# Redesigning a nanobody against type III pantothenate kinase

The target is type III pantothenate kinase from unclassified Gemmatimonadota.

Target sequence: MPVTRQIAKSFGADRIANALAVLDRYPGDAIVVDFGTATTFDCVTADRRFIGGSIMPGLRTSAEQLVRRAAKLTATDLVPPRRAIGRTTEEHLQGGILFGTADAIDGMIRRIRAEWPGEQSPEVVATGGLATLIAPLTTTITRVDPDLTLHGLRLAARALRLPA

Starting nanobody, numbered sequentially: QVQLQESGGGSVQAGGSLTLSCAASGYTGFVVAMGWFRQAPGKENEGVAAILVFFGETTYADSVKGRFTISRDNAKDTVYLRMNSLKPEDTAIYYCASSELKPGSGEINSYWGQGTQVTVSS

This is the structural model for those sequences.
């Protein structure tokens, strides 16, 4: 068995992939916000250190739990409403979930930046299936890179491979 | 220019121990992983052990778990393979390997040493 395949099974493959891709594409200080099953923040410095991160519930998981637990709520399309103060039950769900998530992202980035080593302002790179939906609603996400994880998976697959 | 130089190979009786070293130099990018592969006569190359530099996590082939330990000197680009309870089946040429990410390139480059012979006699 190739050792690189065994390594990928032993670690969180997406976390490794995101780190590699970020080091390749964003060599300065960076925060990766990955909107996957969970929403993750991974913090990487320009000198190529992983300095930590955070994990919060994924947006889709949270939305599904809310609908499942509320007897009168039904699933709704994840479309941002025009106003935070909704006028229908659908708008209440959409605004709360989408604007609430965007504001949580901004709040977490603010906290992370306050603890950042040195004076540099990290690039905030979003990826994952919901990144294009949420990023425009935030003030802190500076880039959306939708194929970041796939790029990193390609890099990881080549690490410590025997020549063809 | 990246160079990997193995040392520590040799002959030992079954049940014995050896420690391999690999000194690496010349990287211009970020070292992603370092590891050891081996090739016995008439067999395919087999991954033995590796360490992911960024996270410090290690992994091993099932055939060597509990007997071999990979480690890395954080102050040096040197990786070690401590091999205990050696068996004749461990006889092979052992290669040090590494992977380097050059930022902005979209490329991972792999580097290999020349190999060091380990012979385990019954």
């Amino acid at each position: 068995m190739p050792v690189t395949r065994q390594i990928a099974k032993s670690f969180g493959a997406d976390r490794i992939a995101n780190a590699l891709a970020v080091l390749d594409r964003y060599p300065g200080d960076a925060i990766v916000v990955d909107f996957g099953t969970a929403t993750t923040f991974d913090c990487v410095t320009a000198d190529r250190r992983f300095i930590g991160g955070s994990i919060m519930p994924g947006l889709r998981t949270s939305a599904e739990q809310l609908v499942r637990r509320a007897a009168k709520l039904t699933a709704t399309d994840l479309v941002p409403p025009r106003r935070a103060i909704g006028r229908t039950t659908e708008e209440h769900l959409q605004g709360g979930i989408l604007f609430g998530t965007a504001d949580a992202i901004d709040g977490m980035i603010r906290r992370i930046r306050a603890e950042w080593p040195g004076e540099q302002s990290p690039e905030v790179v979003a990826t994952g299936g919901l990144a294009t939906l949420i990023a425009p609603l935030t003030t802190t996400i500076t880039r959306v890179d939708p194929d970041l994880t796939l790029h990193g998976l390609r890099l990881a697959a080549r690490a410590l491979r025997l020549p063809a | 220019q990246v160079q990997l130089q193995e040392s520590g190979g040799g002959s030992v009786q079954a049940g014995g121990s050896l420690t391999l070293s690999c000194a690496a130099s010349g990287y211009t990018g970020f070292v992603v992983a370092m590891g050891w592969f081996r090739q016995a006569p008439g067999k395919e190359n087999e991954g033995v052990a590796a360490i992911l530099v960024f996270f410090g996590e290690t992994t091993y082939a099932d055939s060597v778990k509990g007997r071999f330990t990979i480690s890395r000197d954080n102050a040096k680009d040197t990786v070690y393979l401590r091999m205990n309870s050696l068996k004749p089946e461990d006889t092979a040429i052992y290669y040090c390997a590494s992977s380097e990410l050059k930022p902005g390139s979209g490329e991972i480059n792999s580097y290999w040493g020349q190999g060091t012979q380990v012979t385990v006699s019954s």

All structures and binding effects here are computed predictions, not measurements.

## L101R+P103Y

Q: The binder's Leu101 rests against target Leu23, Asp24 and Leu155, and its Pro103 against target Arg48. True or false: L101R+P103Y would cost some binding.

A: True, predicted binding falls sharply, and no reliable complex emerges. Arginine may be unwelcome between the target's leucines, though either replacement could be responsible.

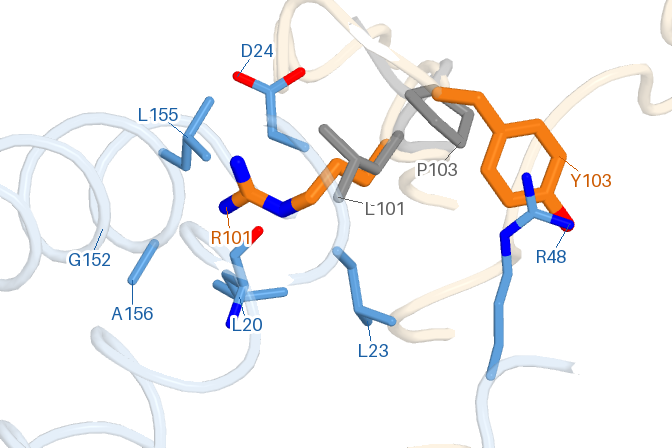
L101R+P103Y overlaid on the parent's pose, with old side chains gray, new ones orange and target residues, including Leu23, Asp24, Arg48 and Leu155, blue. These views use one predicted model apiece and draw its polar contacts as dashes; some don't hold up in repeat predictions, and the text doesn't count them.

## F30T+L52V+G104E

Q: Binder Phe30 touches target Leu23 and Arg48, Leu52 meets target Ile7 and Ile16, and Gly104 hydrogen-bonds through its backbone to target Asp24. What's the verdict on F30T+L52V+G104E?

A: Unfavourable, with much weaker predicted binding and no convincing placement. Lost hydrophobic bulk or lost glycine flexibility could be to blame.

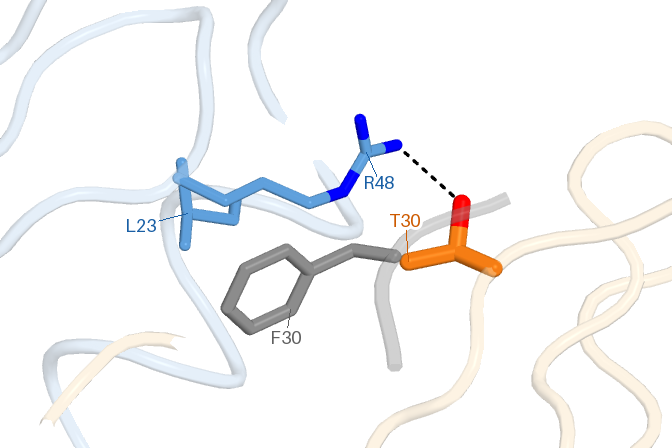
F30T beside target Leu23 and Arg48.

## T59L+L101P

Q: Binder Thr59 contacts target Val3 and Ile7 and hydrogen-bonds to Gln6, while the binder's Leu101 spans target Leu23 and Leu155. Is T59L+L101P predicted to strengthen or weaken binding?

A: To weaken it greatly, leaving the binding mode uncertain. Leucine lacks threonine's hydroxyl, and proline may distort the CDR3 loop.

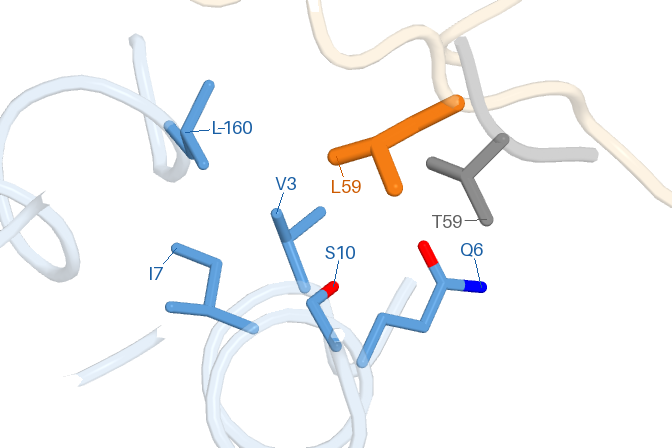
T59L near target Val3, Gln6 and Ile7.

## F54I+S99T

Q: Binder Phe54 lies against target Ala19, Leu23, Val44, Arg49 and Phe50. Binder Ser99 touches target Ala159 and hydrogen-bonds to the Leu160 backbone. Can F54I+S99T be regarded as beneficial?

A: Yes, predicted binding improves, and this mutant becomes the parent sequence. Ile54 contacts target Leu23, Arg48 and Arg49 and pairs backbone to backbone with Phe50, while binder Phe55 gains target Phe11. Thr99 hydrogen-bonds to the target's Ala159 backbone and reaches Leu162. These branched side chains may fit more snugly, but their contributions cannot be separated.

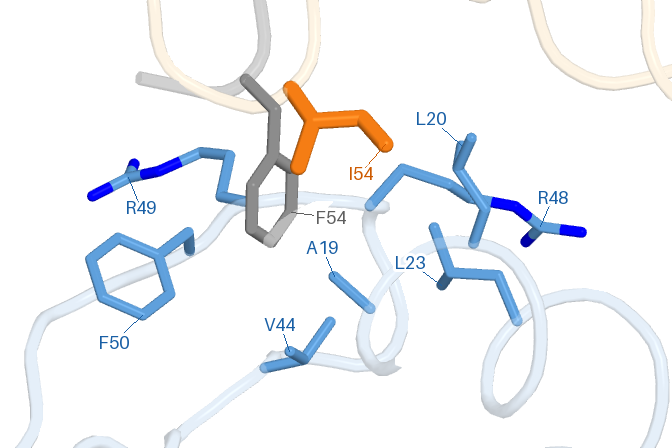
F54I among target Leu23, Arg48, Arg49 and Phe50.

## L52F+T99H

Q: Binder Leu52 sits on target Ile7 and Ile16, and Thr99 on target Ala159 and Leu162. True or false: L52F+T99H would cost some binding.

A: True, modelled binding drops. Phe52 keeps the same partners, but His99 loses the hydrogen bond and only grazes target Ala159 and Leu160. Binder Phe30, Val32 and Ile54 also shed contacts, suggesting that the added bulk shifts the interface.

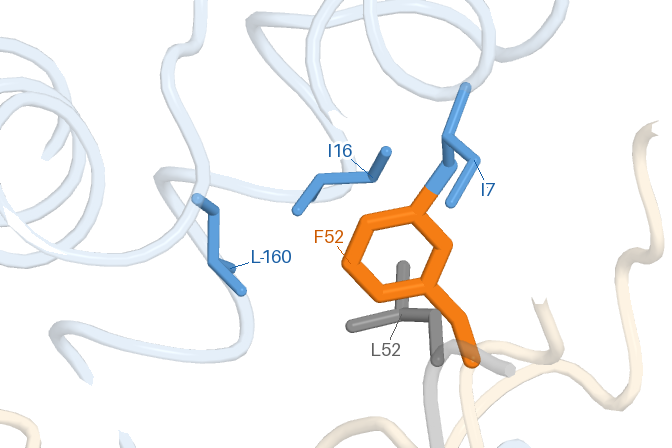
L52F with target Ile7, Ile16 and Leu160.

## F30I+S105T

Q: Binder Phe30 leans on target Leu23 and Arg48, while Ser105 now only brushes target Asp24. What's the verdict on F30I+S105T?

A: Favourable: computed binding improves, and both replacements join the parent sequence. Ile30 keeps target Leu23, and the Thr105 backbone hydrogen-bonds to target Asp24. Position 30 evidently needs no aromatic ring, and threonine may steady its loop.

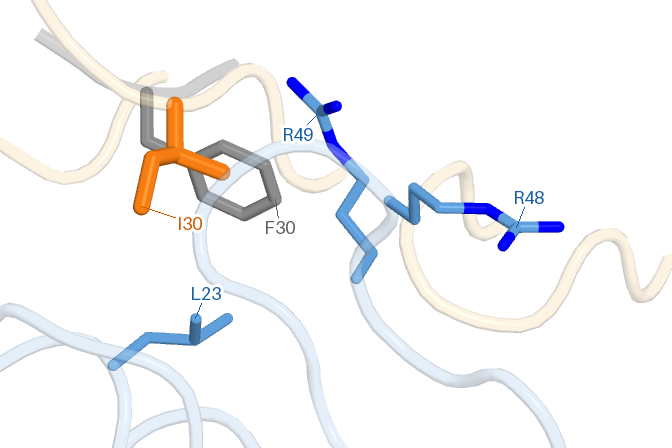
F30I next to target Leu23, Arg48 and Arg49.

## E57K+G106S

Q: Binder Glu57 touches target Phe11, and the binder's Gly106 backbone hydrogen-bonds to target Asp24. Is E57K+G106S predicted to strengthen or weaken binding?

A: Neither; predicted binding stays about the same, so the parent sequence stands. Lys57 still meets target Phe11, and Ser106 adds a side-chain hydrogen bond to target Asp24. That bond may merely repay the cost of displacing water.

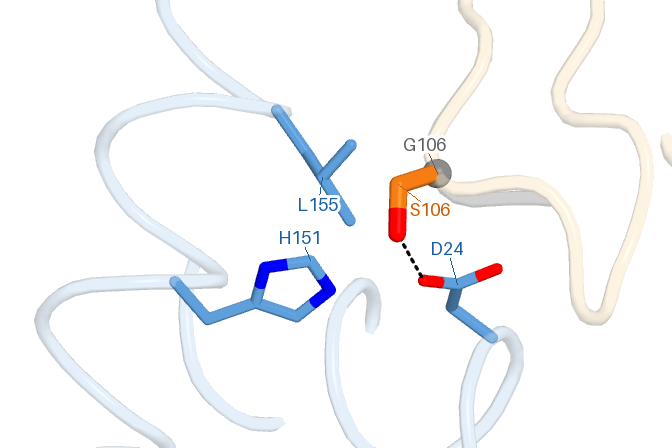
G106S with target Asp24, His151 and Leu155.

## A33V+E57K+G106S

Q: Binder Ala33 skims target Ala159 and Leu160, with Glu57 still at target Phe11 and Gly106 at target Asp24. Can A33V+E57K+G106S be regarded as beneficial?

A: Yes, it is predicted to help, and all three replacements carry forward. Lys57 and Ser106 behave as in the previous mutant, so A33V makes the difference, at least alongside them. Val33 lightly touches target Thr4, Ala159, Leu160 and Leu162, perhaps filling spare room. Binder Ile108 also gains a backbone hydrogen bond to target Arg158, while Leu101 leaves target Leu23.

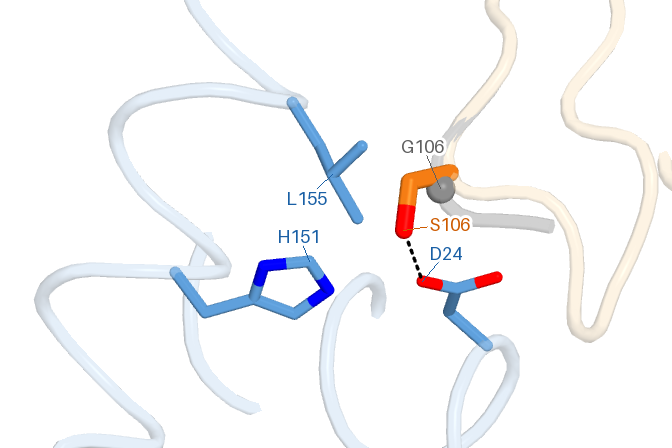
The G106S replacement in this mutant, near target Asp24, His151 and Leu155.

## I54R+K57R+L101I

Q: Binder Ile54 meets target Leu23, Arg49 and Phe50; Lys57 meets target Phe11; and Leu101 meets target Leu20, Asp24 and Leu155. True or false: I54R+K57R+L101I would cost some binding.

A: True, the predicted loss is large, with no dependable docked structure. Arg54 may be repelled by target Arg48 and Arg49, although the other replacements could contribute.

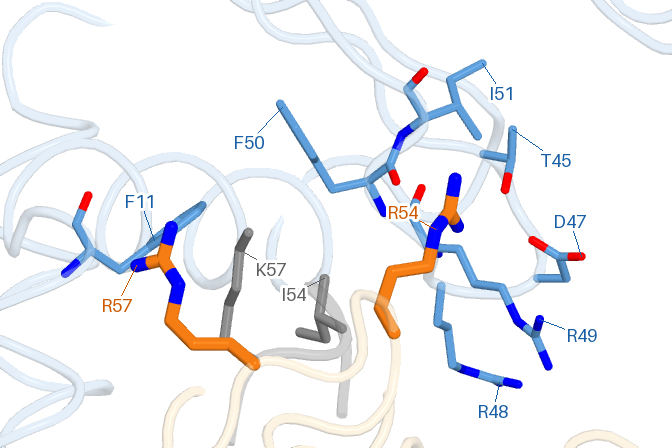
I54R+K57R overlaid on the parent's pose, near target Phe11, Arg48, Arg49 and Phe50.

## L52V+I108V

Q: Binder Leu52 contacts target Ile7 and Ile16, and Ile108 lies along target Leu155, Arg158 and Ala159. What's the verdict on L52V+I108V?

A: Unfavourable, with weaker modelled binding. Val52 trades its partners for target Phe11, and Val108 loses target Leu155 and the hydrogen bond to Arg158. Binder Thr59 also loses target Val3 and its bond to Gln6. Valine is probably too short at one or both sites.

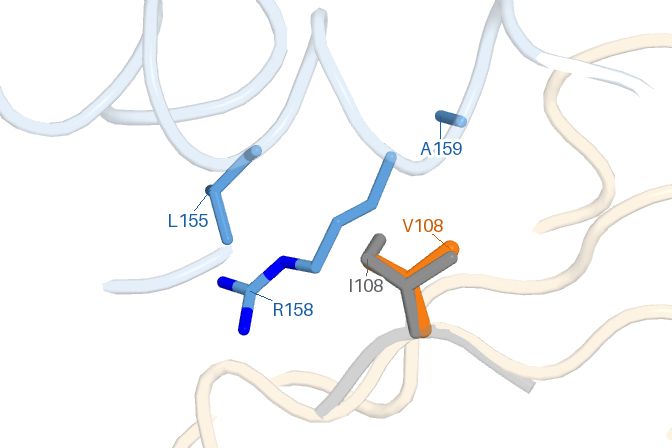
I108V against target Leu155, Arg158 and Ala159.

## S98G+T99G+P103A

Q: Binder Thr99 hydrogen-bonds to target Ala159, whereas Ser98 only grazes target Leu162, and Pro103 target Leu23 and Asp24. Is S98G+T99G+P103A predicted to strengthen or weaken binding?

A: To weaken it severely, and no clear binding mode remains. Gly99 has no hydroxyl to offer, and consecutive glycines may loosen the base of CDR3.

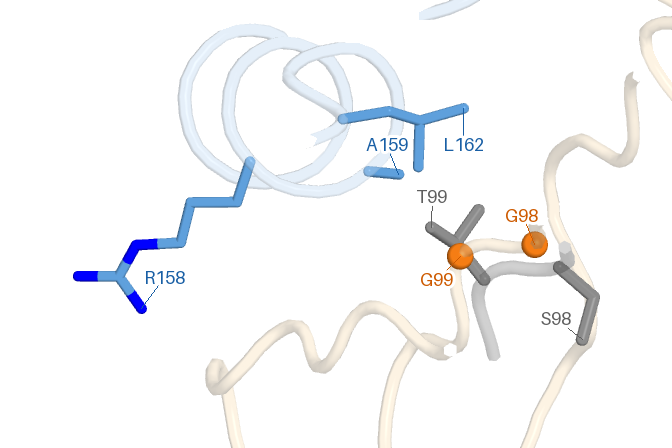
S98G+T99G beside target Arg158, Ala159 and Leu162.

## T28W+I108W

Q: Binder Thr28 has no consistent target partner, while Ile108 nestles against target Leu155, Arg158 and Ala159. Can T28W+I108W be regarded as beneficial?

A: No, it is predicted to be highly detrimental, and the nanobody cannot be placed with confidence. Trp108 is plausibly too large for this helix surface, though Trp28 is not ruled out.

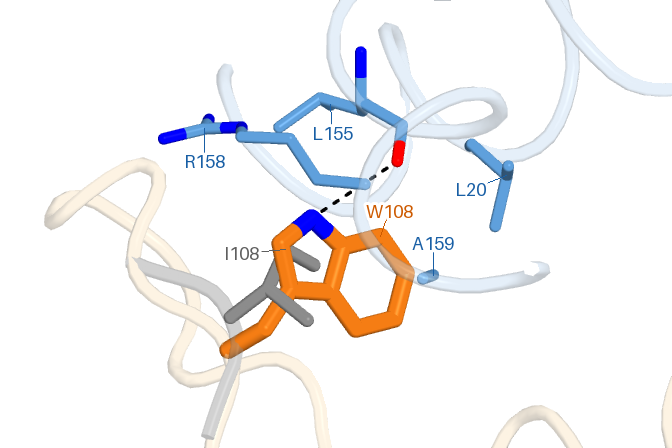
I108W with target Leu20, Leu155, Arg158 and Ala159.

## I51L+F55L+S106A

Q: Binder Ile51 brushes target Ile7; Phe55 sits among target Phe11, Ile16, Ala19 and Phe50; and Ser106 hydrogen-bonds to target Asp24. True or false: I51L+F55L+S106A would cost some binding.

A: True, computed binding drops steeply, with no trustworthy complex to inspect. The loss of a ring from an aromatic pocket is the leading suspect, but it is not tested alone.

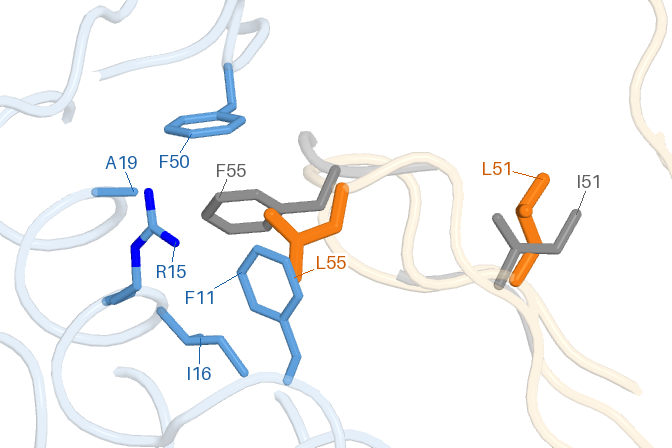
I51L+F55L overlaid on the parent's pose, with target Phe11, Ile16, Ala19 and Phe50.

## K57D+T59A+L101I

Q: Binder Lys57 touches target Phe11, Thr59 hydrogen-bonds to target Gln6, and Leu101 contacts target Leu20, Asp24 and Leu155. What's the verdict on K57D+T59A+L101I?

A: Unfavourable, with far weaker predicted binding. Asp57 keeps target Phe11, but Ala59 cannot make threonine's hydrogen bond, and Ile101 swaps target Asp24 for Ala159. Binder Ser106 and Ile108 lose their backbone bonds to target Asp24 and Arg158, hinting that CDR3 is displaced.

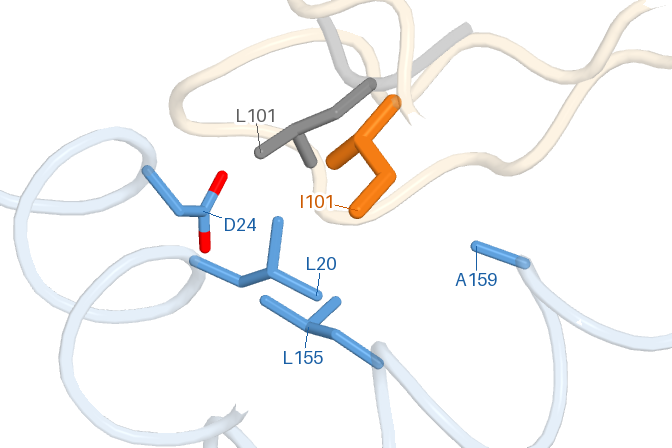
L101I among target Leu20, Asp24, Leu155 and Ala159.

## V31P+K102I+G104R

Q: Binder Val31 makes no lasting target contact, Lys102 skims target Asp24, and the binder's Gly104 backbone hydrogen-bonds to that aspartate. Is V31P+K102I+G104R predicted to strengthen or weaken binding?

A: Neither; predicted binding hardly moves, and the parent sequence stays. Pro31 and Ile102 remain peripheral, while Arg104 keeps the backbone bonds and reaches target Pro27. Binder Ser110 gains target Pro163, but Ile108 loses its bond to target Arg158. Position 104 seems to work mainly through its backbone.

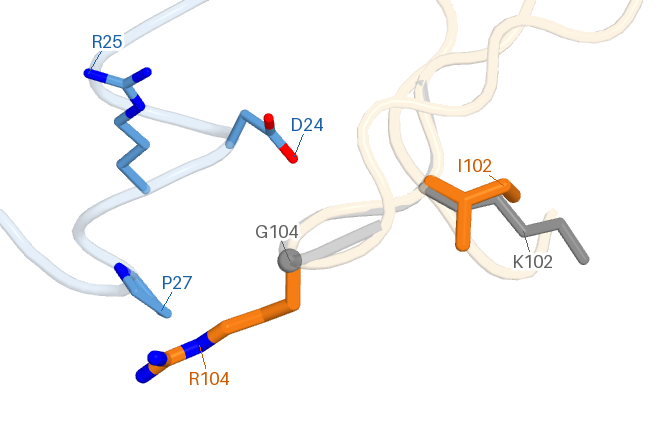
K102I+G104R near target Asp24, Arg25 and Pro27.

## What this target wants

The best design carries F30I+A33V+F54I+E57K+S99T+S105T+G106S. It is predicted to bind far better than the start, with moderate confidence in its interface.

Final sequence: QVQLQESGGGSVQAGGSLTLSCAASGYTGIVVVMGWFRQAPGKENEGVAAILVIFGKTTYADSVKGRFTISRDNAKDTVYLRMNSLKPEDTAIYYCASTELKPGTSEINSYWGQGTQVTVSS

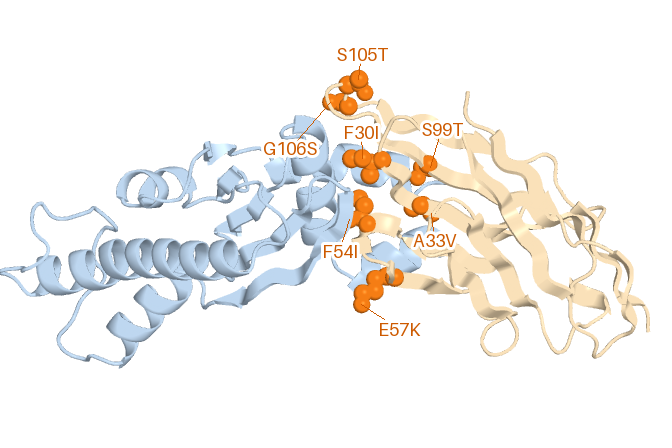
The final complex, with the target pale blue, the binder pale orange and side chains that differ from the start as orange spheres.

The predictions favor closely sized hydrophobic side chains along the target's helices. On the binder, that means Ile30 and Ile54 at target Leu23, Leu52 at target Ile7 and Ile16, aromatic Phe55 by target Phe11 and Phe50, and Leu101 and Ile108 at target Leu155. Valine does better than alanine at binder position 33.

They also favor small hydroxyl-bearing residues at binder positions 59 and 99, where threonines hydrogen-bond to target Gln6 and the Ala159 backbone, and a CDR3 backbone that holds target Asp24.

Mutants that resize binder positions 52 or 108, replace Leu101 or Phe55, remove the hydroxyl at 59 or 99, or put arginine at 54 all have weaker predicted binding. Each of those replacements comes with others, so they are best read as risks to avoid rather than proven causes.